# Reshaping an antibody against the Obg OCT domain

The target is the OCT domain of the GTPase Obg from Staphylococcus aureus. Its site spans strands, loops and helices, where acidic side chains flank a patch of phenylalanines.

Target: KHTPSQDKFTILRDDDGAYVVSGNAIERMFKMTDFNSDPAVRRFARQMRSMGIDDALRERGCKNGDIVRILGGEFEFVE

Starting antibody Fv: VH: QVQLVQSGAEVKKPGASVKVSCKAFGYTNNLYYIHWVRQAPGQGLEWVGWIFFLNGDTNYAQKFQGRVTMTRDTSISTAYMELSRLRSDDTAVYYCARSAIGRGTLRIWGQGTMVTVSS VL: DIQMTQSPSSVSASVGDRVTIACRASESIRTYLNWYQQRPGKAPQLLIYAADRLKSGVPSRFSGSGSGTDFTLTINSLQPEDFATYYCQQSYSDPLTFGGGTKLEIK

The two are predicted to dock like this:
């Protein structure tokens, strides 16, 4: 039985209130992103949006300034 | 536990330099900013600048341009702030603080390092 | 540079009182306004971020409000451990700037 390859993610709240995002695709992208490169950072952000991660965060109550955590890296949620 | 631990108090003469260290514990990557903020005795808080721990990029307040140098050593998770040509009005507690990628909310603070500049 | 003006510079109040502290930015900083508490002899600690979001573990008697240029920190039912100096700070743009602080003395 073949299941279509869909990169899924989960969002959990840590004890400190951060939104922890995990999943094979987002973690691979995180590991391969050169965070010294502005175009690469912008592409990472677009990928998060296209995967629906931004929308899912907003649905769970994430607002401007809240911490999003991916593989221990911390990002402030914007907009 | 996530924390920042700073080097001990320093006493310096005018004209000297001081280098304060800030070691990060409990972090699994280098994706954060270390800010330096100082507070003269009985006074408010003054931002000195930041260093992006991943790549070493810095941004200094104009007041400190030419006198401050921020560096880091990723192998020991330690940031440094060096202030040169010290004068008596540099006497202050110097704090390091961490912010996430994004805007500069200072979420974790070190305990502070007293730097006294006197003749 | 964005100037942050805090008022009052000090306030005396009794346990159980409601206290408000004002912070004004010289230009709009949207909601990028943080509040810090500094107890005597200690490092500042983040209390509120993004104008109105409590940091995890901060008691619910603390609240923040405002957007644009005018912001307030409110402490309901003041407790003895709230004796401290409070600073606002804008995180909208570099250089980061702080208000001058408000020292809260408990009678």
């Amino acid at each position: 039985k073949h299941t279509p390859s869909q990169d899924k993610f989960t969002i959990l709240r840590d004890d400190d209130g951060a939104y922890v995002v995990s999943g094979n695709a987002i973690e691979r992208m995180f590991k391969m992103t050169d965070f010294n490169s502005d175009p690469a950072v912008r592409r990472f952000a677009r990928q998060m949006r296209s995967m629906g991660i931004d929308d899912a965060l907003r649905e769970r109550g994430c607002k401007n300034g809240d911490i999003v955590r991916i593989l221990g890296g911390e990002f402030e949620f914007v907009e | 536990q996530v924390q920042l631990v700073q080097s001990g108090a320093e006493v310096k003469k005018p004209g000297a330099s001081v280098k304060v260290s800030c070691k990060a514990f409990g972090y699994t990557n280098n994706l954060y900013y270390i800010h330096w903020v100082r507070q003269a005795p009985g006074q408010g808080l003054e931002w000195v600048g930041w260093i992006f721990f991943l790549n070493g990029d810095t941004n200094y307040a104009q007041k400190f341009q030419g006198r401050v140098t921020m560096t880091r050593d990723t192998s020991i998770s330690t940031a440094y702030m060096e202030l040169s040509r010290l004068r008596s009005d540099d006497t202050a507690v110097y704090y390091c603080a961490r912010s996430a990628i994004g805007r500069g909310t200072l979420r974790i603070w070190g305990q502070g390092t007293m730097v006294t500049v006197s003749s | 540079d964005i100037q942050m003006t805090q008022s009052p510079s000090s306030v005396s109040a009794s346990v159980g009182d409601r206290v408000t502290i004002a912070c004004r930015a010289s230009e709009s900083i949207r909601t990028y306004l943080n509040w810090y508490q500094q107890r005597p002899g200690k490092a500042p600690q983040l209390l509120i971020y993004a104008a109105d979001r409590l940091k995890s573990g901060v008691p619910s008697r603390f609240s923040g409000s405002g957007s644009g240029t005018d912001f307030t920190l409110t402490i309901n039912s003041l407790q003895p451990e709230d004796f401290a100096t409070y600073y606002c700070q804008q995180s909208y743009s570099d250089p980061l700037t702080f208000g001058g602080g408000t020292k809260l003395e408990i009678k």

Numbering is sequential along each chain; antibody residues are marked heavy or light. Every effect comes from comparing predicted interfaces, so structures and outcomes alike are computed, not measured.

## Light p.Arg53Ile

Q: Light Arg53, in CDR-L2, rests against target Lys63 and forms a salt bridge with target Asp66. What consequence does isoleucine here have for binding?

A: Predicted binding becomes weaker, so the starting design stays. The mutant has no reliable pose, but isoleucine cannot form that salt bridge, a likely cost.

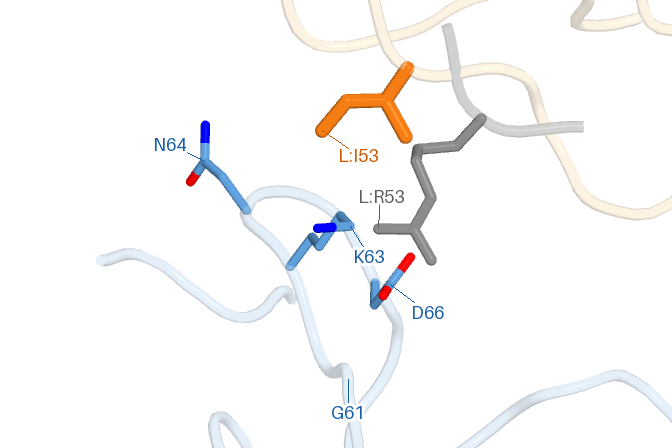
Light p.Arg53Ile, with the old side chain gray, the new one orange, and target residues including Lys63 and Asp66 blue. Throughout, dashed lines are the polar contacts of just the one model drawn; the text counts only contacts that most of the models share.

## Heavy p.Ile101Arg, light p.Tyr49Ala

Q: Heavy Ile101, in CDR-H3, touches target Phe75 and pairs backbones with target Glu74 and Glu76. Light framework Tyr49 lies against target Gly65 and Asp66, hydrogen-bonding to the latter. Do these swaps help or hurt?

A: They hurt predicted binding, and the pose is uncertain. Placing charge beside a phenylalanine or removing the tyrosine's contacts could be responsible.

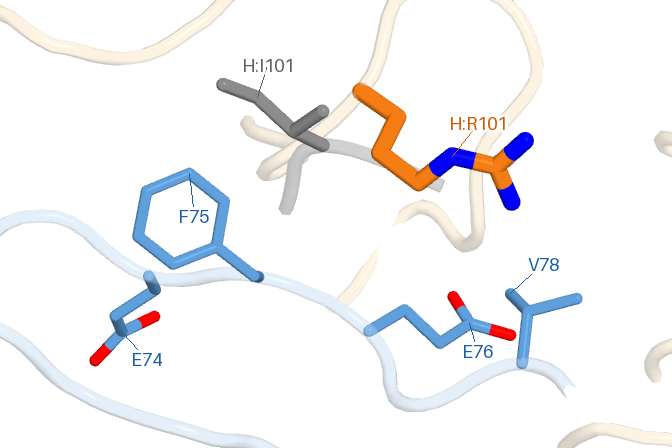
Heavy p.Ile101Arg beside target Glu74, Phe75 and Glu76.

## Heavy p.Ile101Arg and p.Gly102Arg, light p.Ala50Gln

Q: Heavy Ile101 meets target Phe75, while heavy Gly102 and light Ala50 only graze target Glu76 and Asn64, respectively. Imagine all three swapped. How would affinity compare with the best design so far?

A: Predicted affinity is far lower, with no dependable pose. Both mutants with heavy Arg101 lose, suggesting that charge suits that position poorly.

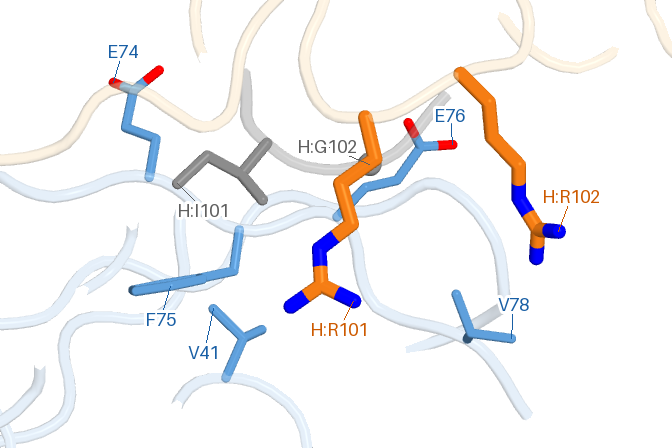
Heavy p.Ile101Arg and p.Gly102Arg near target Val41, Phe75 and Glu76.

## Heavy p.Ile101His and p.Thr105Arg

Q: Heavy Ile101 lies along the target strand bearing Phe75, and heavy Thr105 hydrogen-bonds to target Glu76. What do histidine and arginine here do to binding?

A: Modelled binding becomes much weaker. The geometry is unresolved; histidine may be too polar, or arginine too bulky for threonine's space.

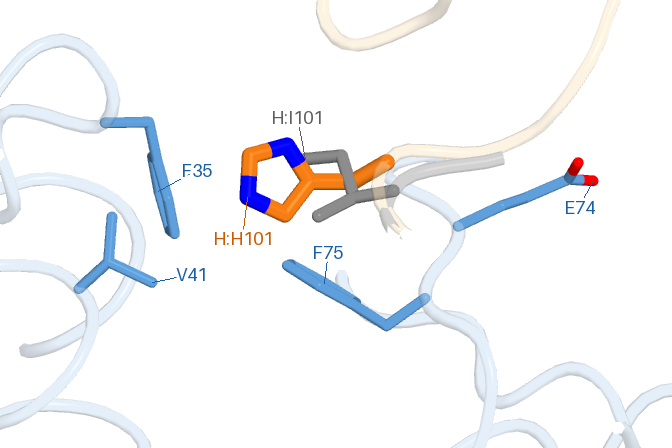
Heavy p.Ile101His among target Phe35, Val41 and Phe75.

## Heavy p.Ile101Phe and p.Gly102Arg

Q: Heavy Ile101 leans on target Phe75, and heavy Gly102 hardly reaches target Glu76. Do phenylalanine and arginine help or hurt?

A: They help predicted binding greatly, and both are carried forward. Heavy Phe101 nestles among target Phe35, Val41 and Phe75, keeping the backbone bond to Glu74 but not Glu76. Heavy Arg102 forms a salt bridge with target Asp38.

Elsewhere, heavy Leu31 reaches target Phe75, heavy Leu54 leaves target Phe35, and heavy Arg103 trades its backbone bond to target Glu76 for packing and a salt bridge. Fuller hydrophobic packing and new charge pairs may both contribute.

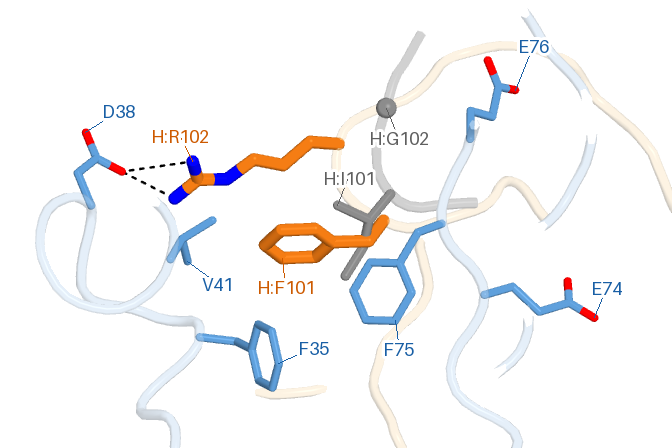
Heavy p.Ile101Phe and p.Gly102Arg with target Phe35, Asp38, Val41 and Phe75.

## Heavy p.Phe53Met, light p.Ser56Lys and p.Asp94Ser

Q: Light Ser56, in CDR-L2, touches target Asp16; heavy Phe53 and light Asp94 make no lasting contact. How would this triple mutant's affinity compare with the best design so far?

A: Computed affinity is far lower. Light Lys56 bonds to target Asp15's backbone and lies along Asp15, Asp16 and Gly17, while heavy Thr105 loses its bond to target Glu76. These contacts do not readily explain so large a drop.

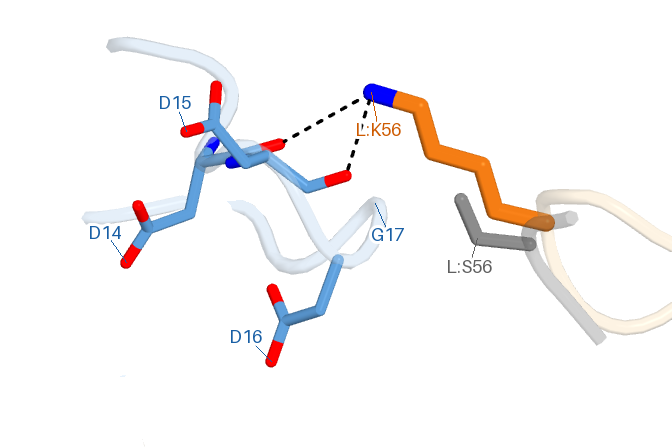
Light p.Ser56Lys beside target Asp15, Asp16 and Gly17.

## Heavy p.Leu31Thr, p.Arg102Leu and p.Thr105Gly

Q: Heavy Leu31, in CDR-H1, covers target Phe30, Phe35 and Phe75. Heavy Arg102 pairs with target Asp38, and heavy Thr105 bonds to target Glu76. How do these swaps affect binding?

A: Predicted binding becomes much weaker, without a trustworthy pose. Each swap plausibly removes something: hydrophobic surface, a charge pair or a hydrogen bond.

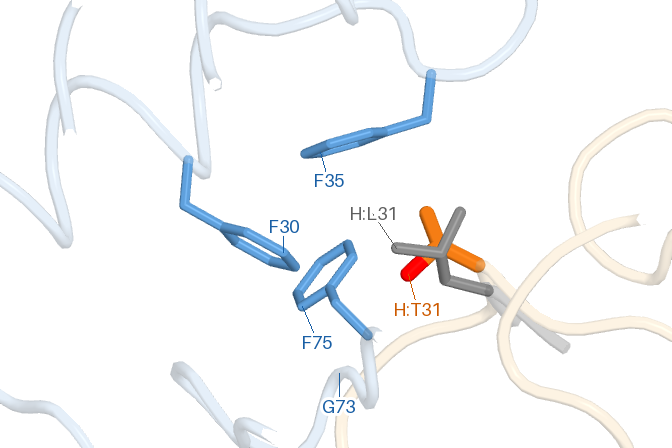
Heavy p.Leu31Thr facing target Phe30, Phe35 and Phe75.

## Light p.Tyr32Ser

Q: Light Tyr32, in CDR-L1, has no consistent contact with the target. Does shrinking it to serine help or hurt?

A: It helps predicted binding and joins the best design so far. Serine makes no consistent contact either, so contacts leave the gain unexplained.

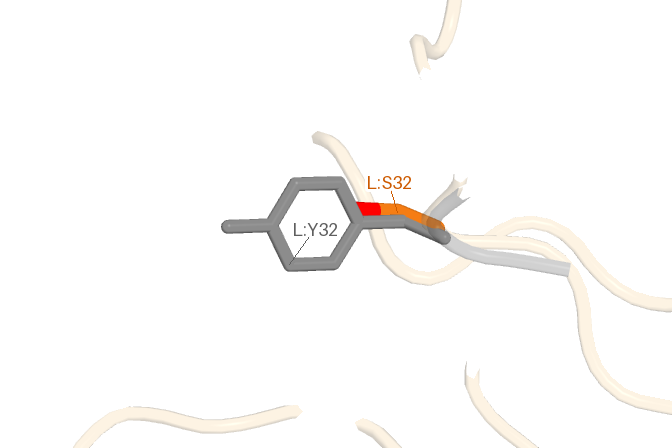
Light p.Tyr32Ser, with no target residue near enough to draw.

## Heavy p.Phe101Leu and p.Arg107Ile

Q: Heavy Phe101 sits among target Phe35, Val41 and Phe75. Heavy Arg107 meets the target through Gly65's backbone, Ile67 and a salt bridge to Glu76. Suppose both become aliphatic. How would affinity compare?

A: Expected affinity is far lower, and no clear pose emerges. Isoleucine cannot make arginine's polar bonds, and leucine may fill the patch less fully.

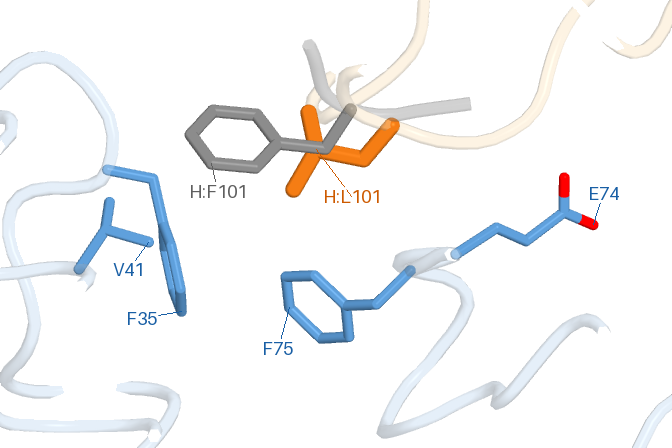
Heavy p.Phe101Leu among target Phe35, Val41 and Phe75.

## Heavy p.Phe52Trp and p.Arg98Gly, light p.Tyr49Lys

Q: Heavy Phe52 brushes target Phe35 and Asn36, heavy Arg98 forms a salt bridge with target Glu74, and light Tyr49 contacts target Gly65 and Asp66. What consequence do these swaps have?

A: Computed binding becomes much weaker. The placement is uncertain, but losing the salt bridge or the tyrosine ring could explain it.

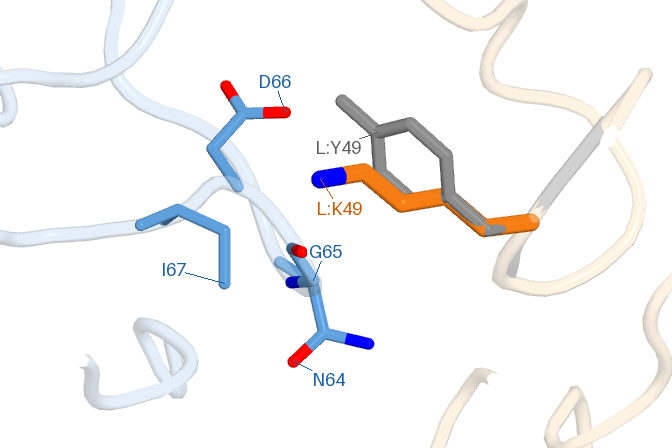
Light p.Tyr49Lys, laid onto the earlier design's pose, near target Gly65 and Asp66.

## Heavy p.Arg98Tyr and p.Phe101Ile

Q: Heavy Arg98 pairs with target Glu74, and heavy Phe101 occupies the hydrophobic patch. Does tyrosine at the first, with the original isoleucine at the second, help or hurt?

A: It hurts predicted binding badly, leaving the pose in doubt. Lost charge and reduced packing are both plausible causes.

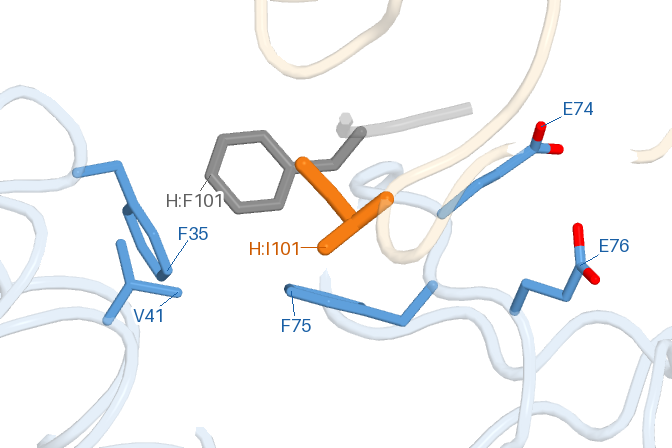
Heavy p.Phe101Ile near target Phe35, Val41 and Phe75.

## Heavy p.Phe53Met, light p.Ser56Lys and p.Asp94Ser, with light Ser32

Q: Of these three residues, still only light Ser56 steadily touches the target, at Asp16. Imagine the same swaps on the best design so far, which now carries light Ser32. How would affinity compare?

A: Predicted affinity is higher, and all three are kept. Light Lys56 bonds to target Asp15's backbone and rests on Asp15 and Asp16, while heavy Arg102 gains contact with target Val41. Lysine may suit this acidic loop, yet it made similar contacts when the trio lost. The backgrounds differ only at light position 32, and the contacts do not clearly explain the reversal.

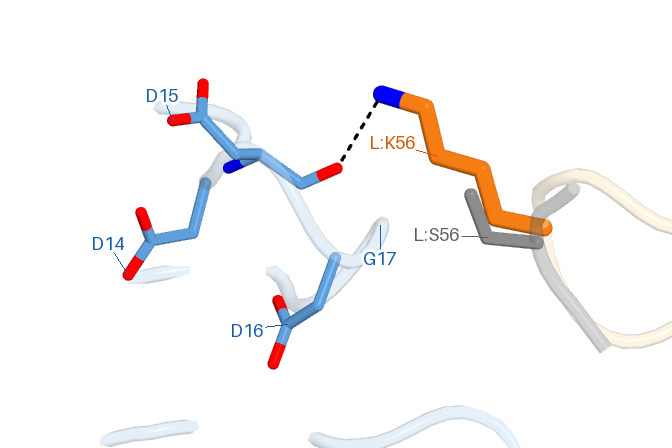
Light p.Ser56Lys alongside target Asp15 and Asp16.

## Heavy p.Arg102Gly

Q: Heavy Arg102 bridges to target Asp38 and touches target Val41. What does restoring glycine do to binding?

A: Modelled binding becomes much weaker. Glycine holds no stable contact, heavy Thr28 loses its bond to target Leu71's backbone, and heavy Arg103 loses its salt bridge to target Glu76. This lone swap isolates the value of heavy Arg102, which probably both grips the target helix and steadies other contacts.

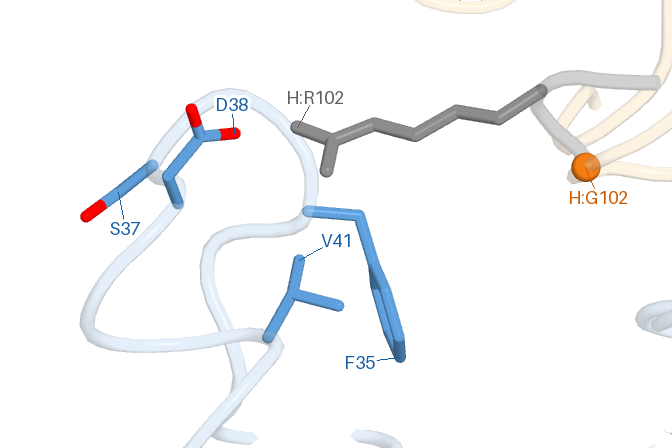
Heavy p.Arg102Gly opposite target Asp38 and Val41.

## Heavy p.Leu54Tyr and p.Asn55Leu

Q: In CDR-H2, heavy Leu54 again touches target Phe35, and heavy Asn55 hydrogen-bonds to target Asn36. Do these swaps help or hurt?

A: They hurt predicted binding severely, and the mutant cannot be placed reliably. Tyrosine may crowd the target loop, and leucine's side chain cannot hydrogen-bond.

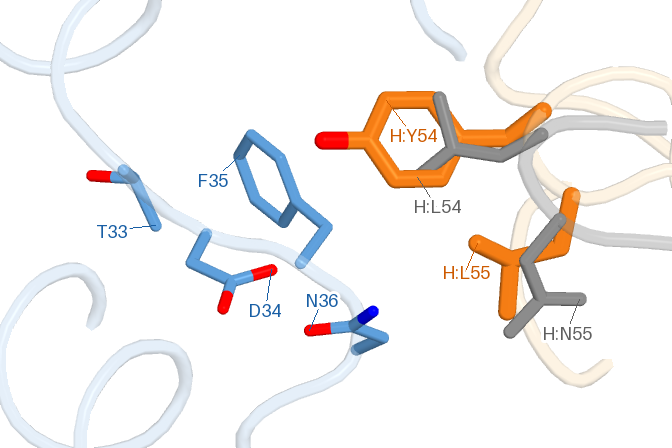
Heavy p.Leu54Tyr and p.Asn55Leu beside target Phe35 and Asn36.

## Light p.Arg53Tyr

Q: Light Arg53 touches target Lys63 and pairs with target Asp66. Picture a mutant differing only by tyrosine here. How would its affinity compare?

A: Expected affinity is far lower. Tyrosine lies against target Lys63 and Asn64, and light Lys56 gains target Gly17, but the salt bridge is gone. Since isoleucine also lost here, positive charge probably matters more than packing.

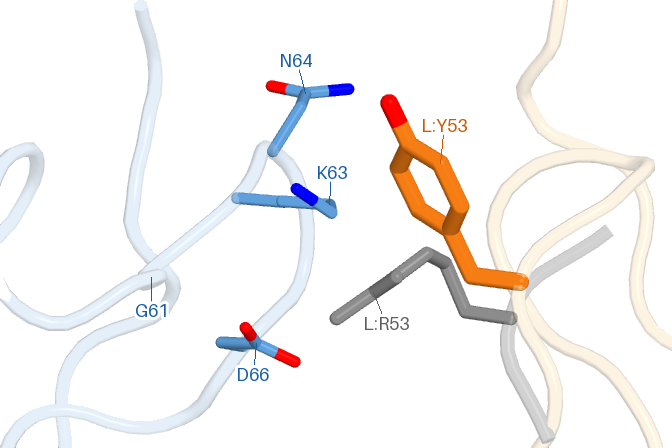
Light p.Arg53Tyr near target Lys63, Asn64 and Asp66.

## Heavy p.Arg103Lys and p.Arg107Tyr

Q: Both arginines form salt bridges with target Glu76, and heavy Arg107 also contacts target Gly65 and Ile67. What follows from replacing them?

A: Predicted binding becomes much weaker, with no settled pose. Tyrosine drops a charge, and lysine may not reproduce arginine's hydrogen-bond geometry.

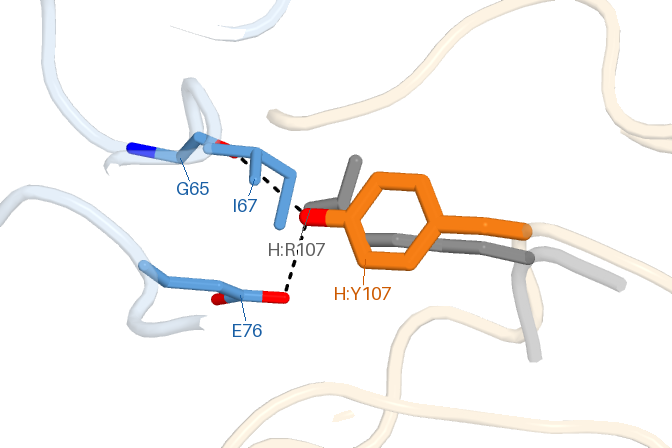
Heavy p.Arg107Tyr with target Gly65, Ile67 and Glu76.

## Heavy p.Arg102Lys, p.Thr105Asp and p.Arg107Gln

Q: Heavy Arg102 engages target Asp38 and Val41. Heavy Arg107 pairs with target Glu76, which heavy Thr105 now only skims. Do these swaps help or hurt?

A: They hurt computed binding greatly. The pose is unclear, but removing a positive charge and adding a negative one near target Glu76 is probably unfavorable.

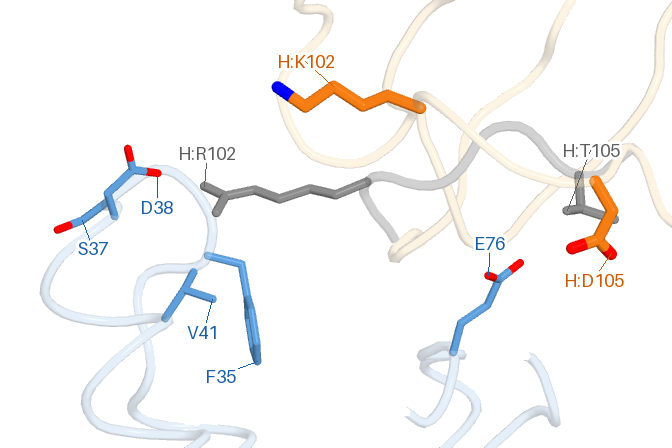
Heavy p.Arg102Lys and p.Thr105Asp, laid onto the earlier design's pose, with target Asp38, Val41 and Glu76.

## Heavy p.Leu31Ile and p.Arg98Thr, light p.Tyr49Arg

Q: Heavy Leu31 covers the target's phenylalanine patch, heavy Arg98 pairs with target Glu74, and light Tyr49 bonds to target Asp66. With all three swapped, how would affinity compare?

A: Predicted affinity is far lower, and the arrangement is uncertain. All three mutants lacking heavy Arg98 lose, which implicates its salt bridge, though none isolates it.

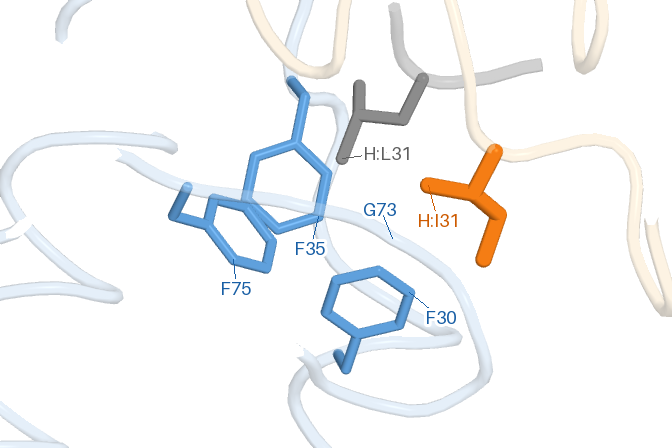
Heavy p.Leu31Ile facing target Phe30, Phe35 and Phe75.

## What this target wants from a binder

The best design overall carries heavy p.Phe53Met, p.Ile101Phe and p.Gly102Arg, with light p.Tyr32Ser, p.Ser56Lys and p.Asp94Ser. Its interface is modelled with confidence, and its predicted binding is far stronger than the starting design's.

Its sequence: VH: QVQLVQSGAEVKKPGASVKVSCKAFGYTNNLYYIHWVRQAPGQGLEWVGWIFMLNGDTNYAQKFQGRVTMTRDTSISTAYMELSRLRSDDTAVYYCARSAFRRGTLRIWGQGTMVTVSS VL: DIQMTQSPSSVSASVGDRVTIACRASESIRTSLNWYQQRPGKAPQLLIYAADRLKKGVPSRFSGSGSGTDFTLTINSLQPEDFATYYCQQSYSSPLTFGGGTKLEIK

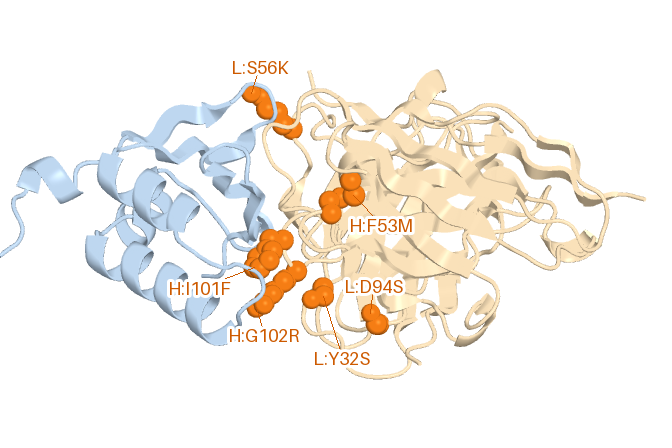
The whole complex, with the target pale blue, the antibody pale orange, and side chains that differ from the start as orange spheres.

The predictions favor a hydrophobic center ringed by positive charge. The clearest evidence, from single swaps, supports arginine at heavy 102, facing target Asp38, and at light 53, facing target Asp66. Combined swaps also suggest keeping heavy Arg98 for target Glu74, and heavy Arg103 and Arg107 for target Glu76.

At the center, they favor aromatic heavy Phe101 and nonpolar heavy Leu31 and Leu54 against the target's phenylalanines. Around the edge, heavy Thr28, Asn29 and Asn55 and light Tyr49 supply hydrogen bonds, though none was tested alone. The trio containing light Lys56 is favored only alongside light Ser32, so a result on one background may not transfer to another.

The predictions argue against removing the interface arginines, putting polar or charged side chains on the hydrophobic patch, and adding negative charge near target Glu76.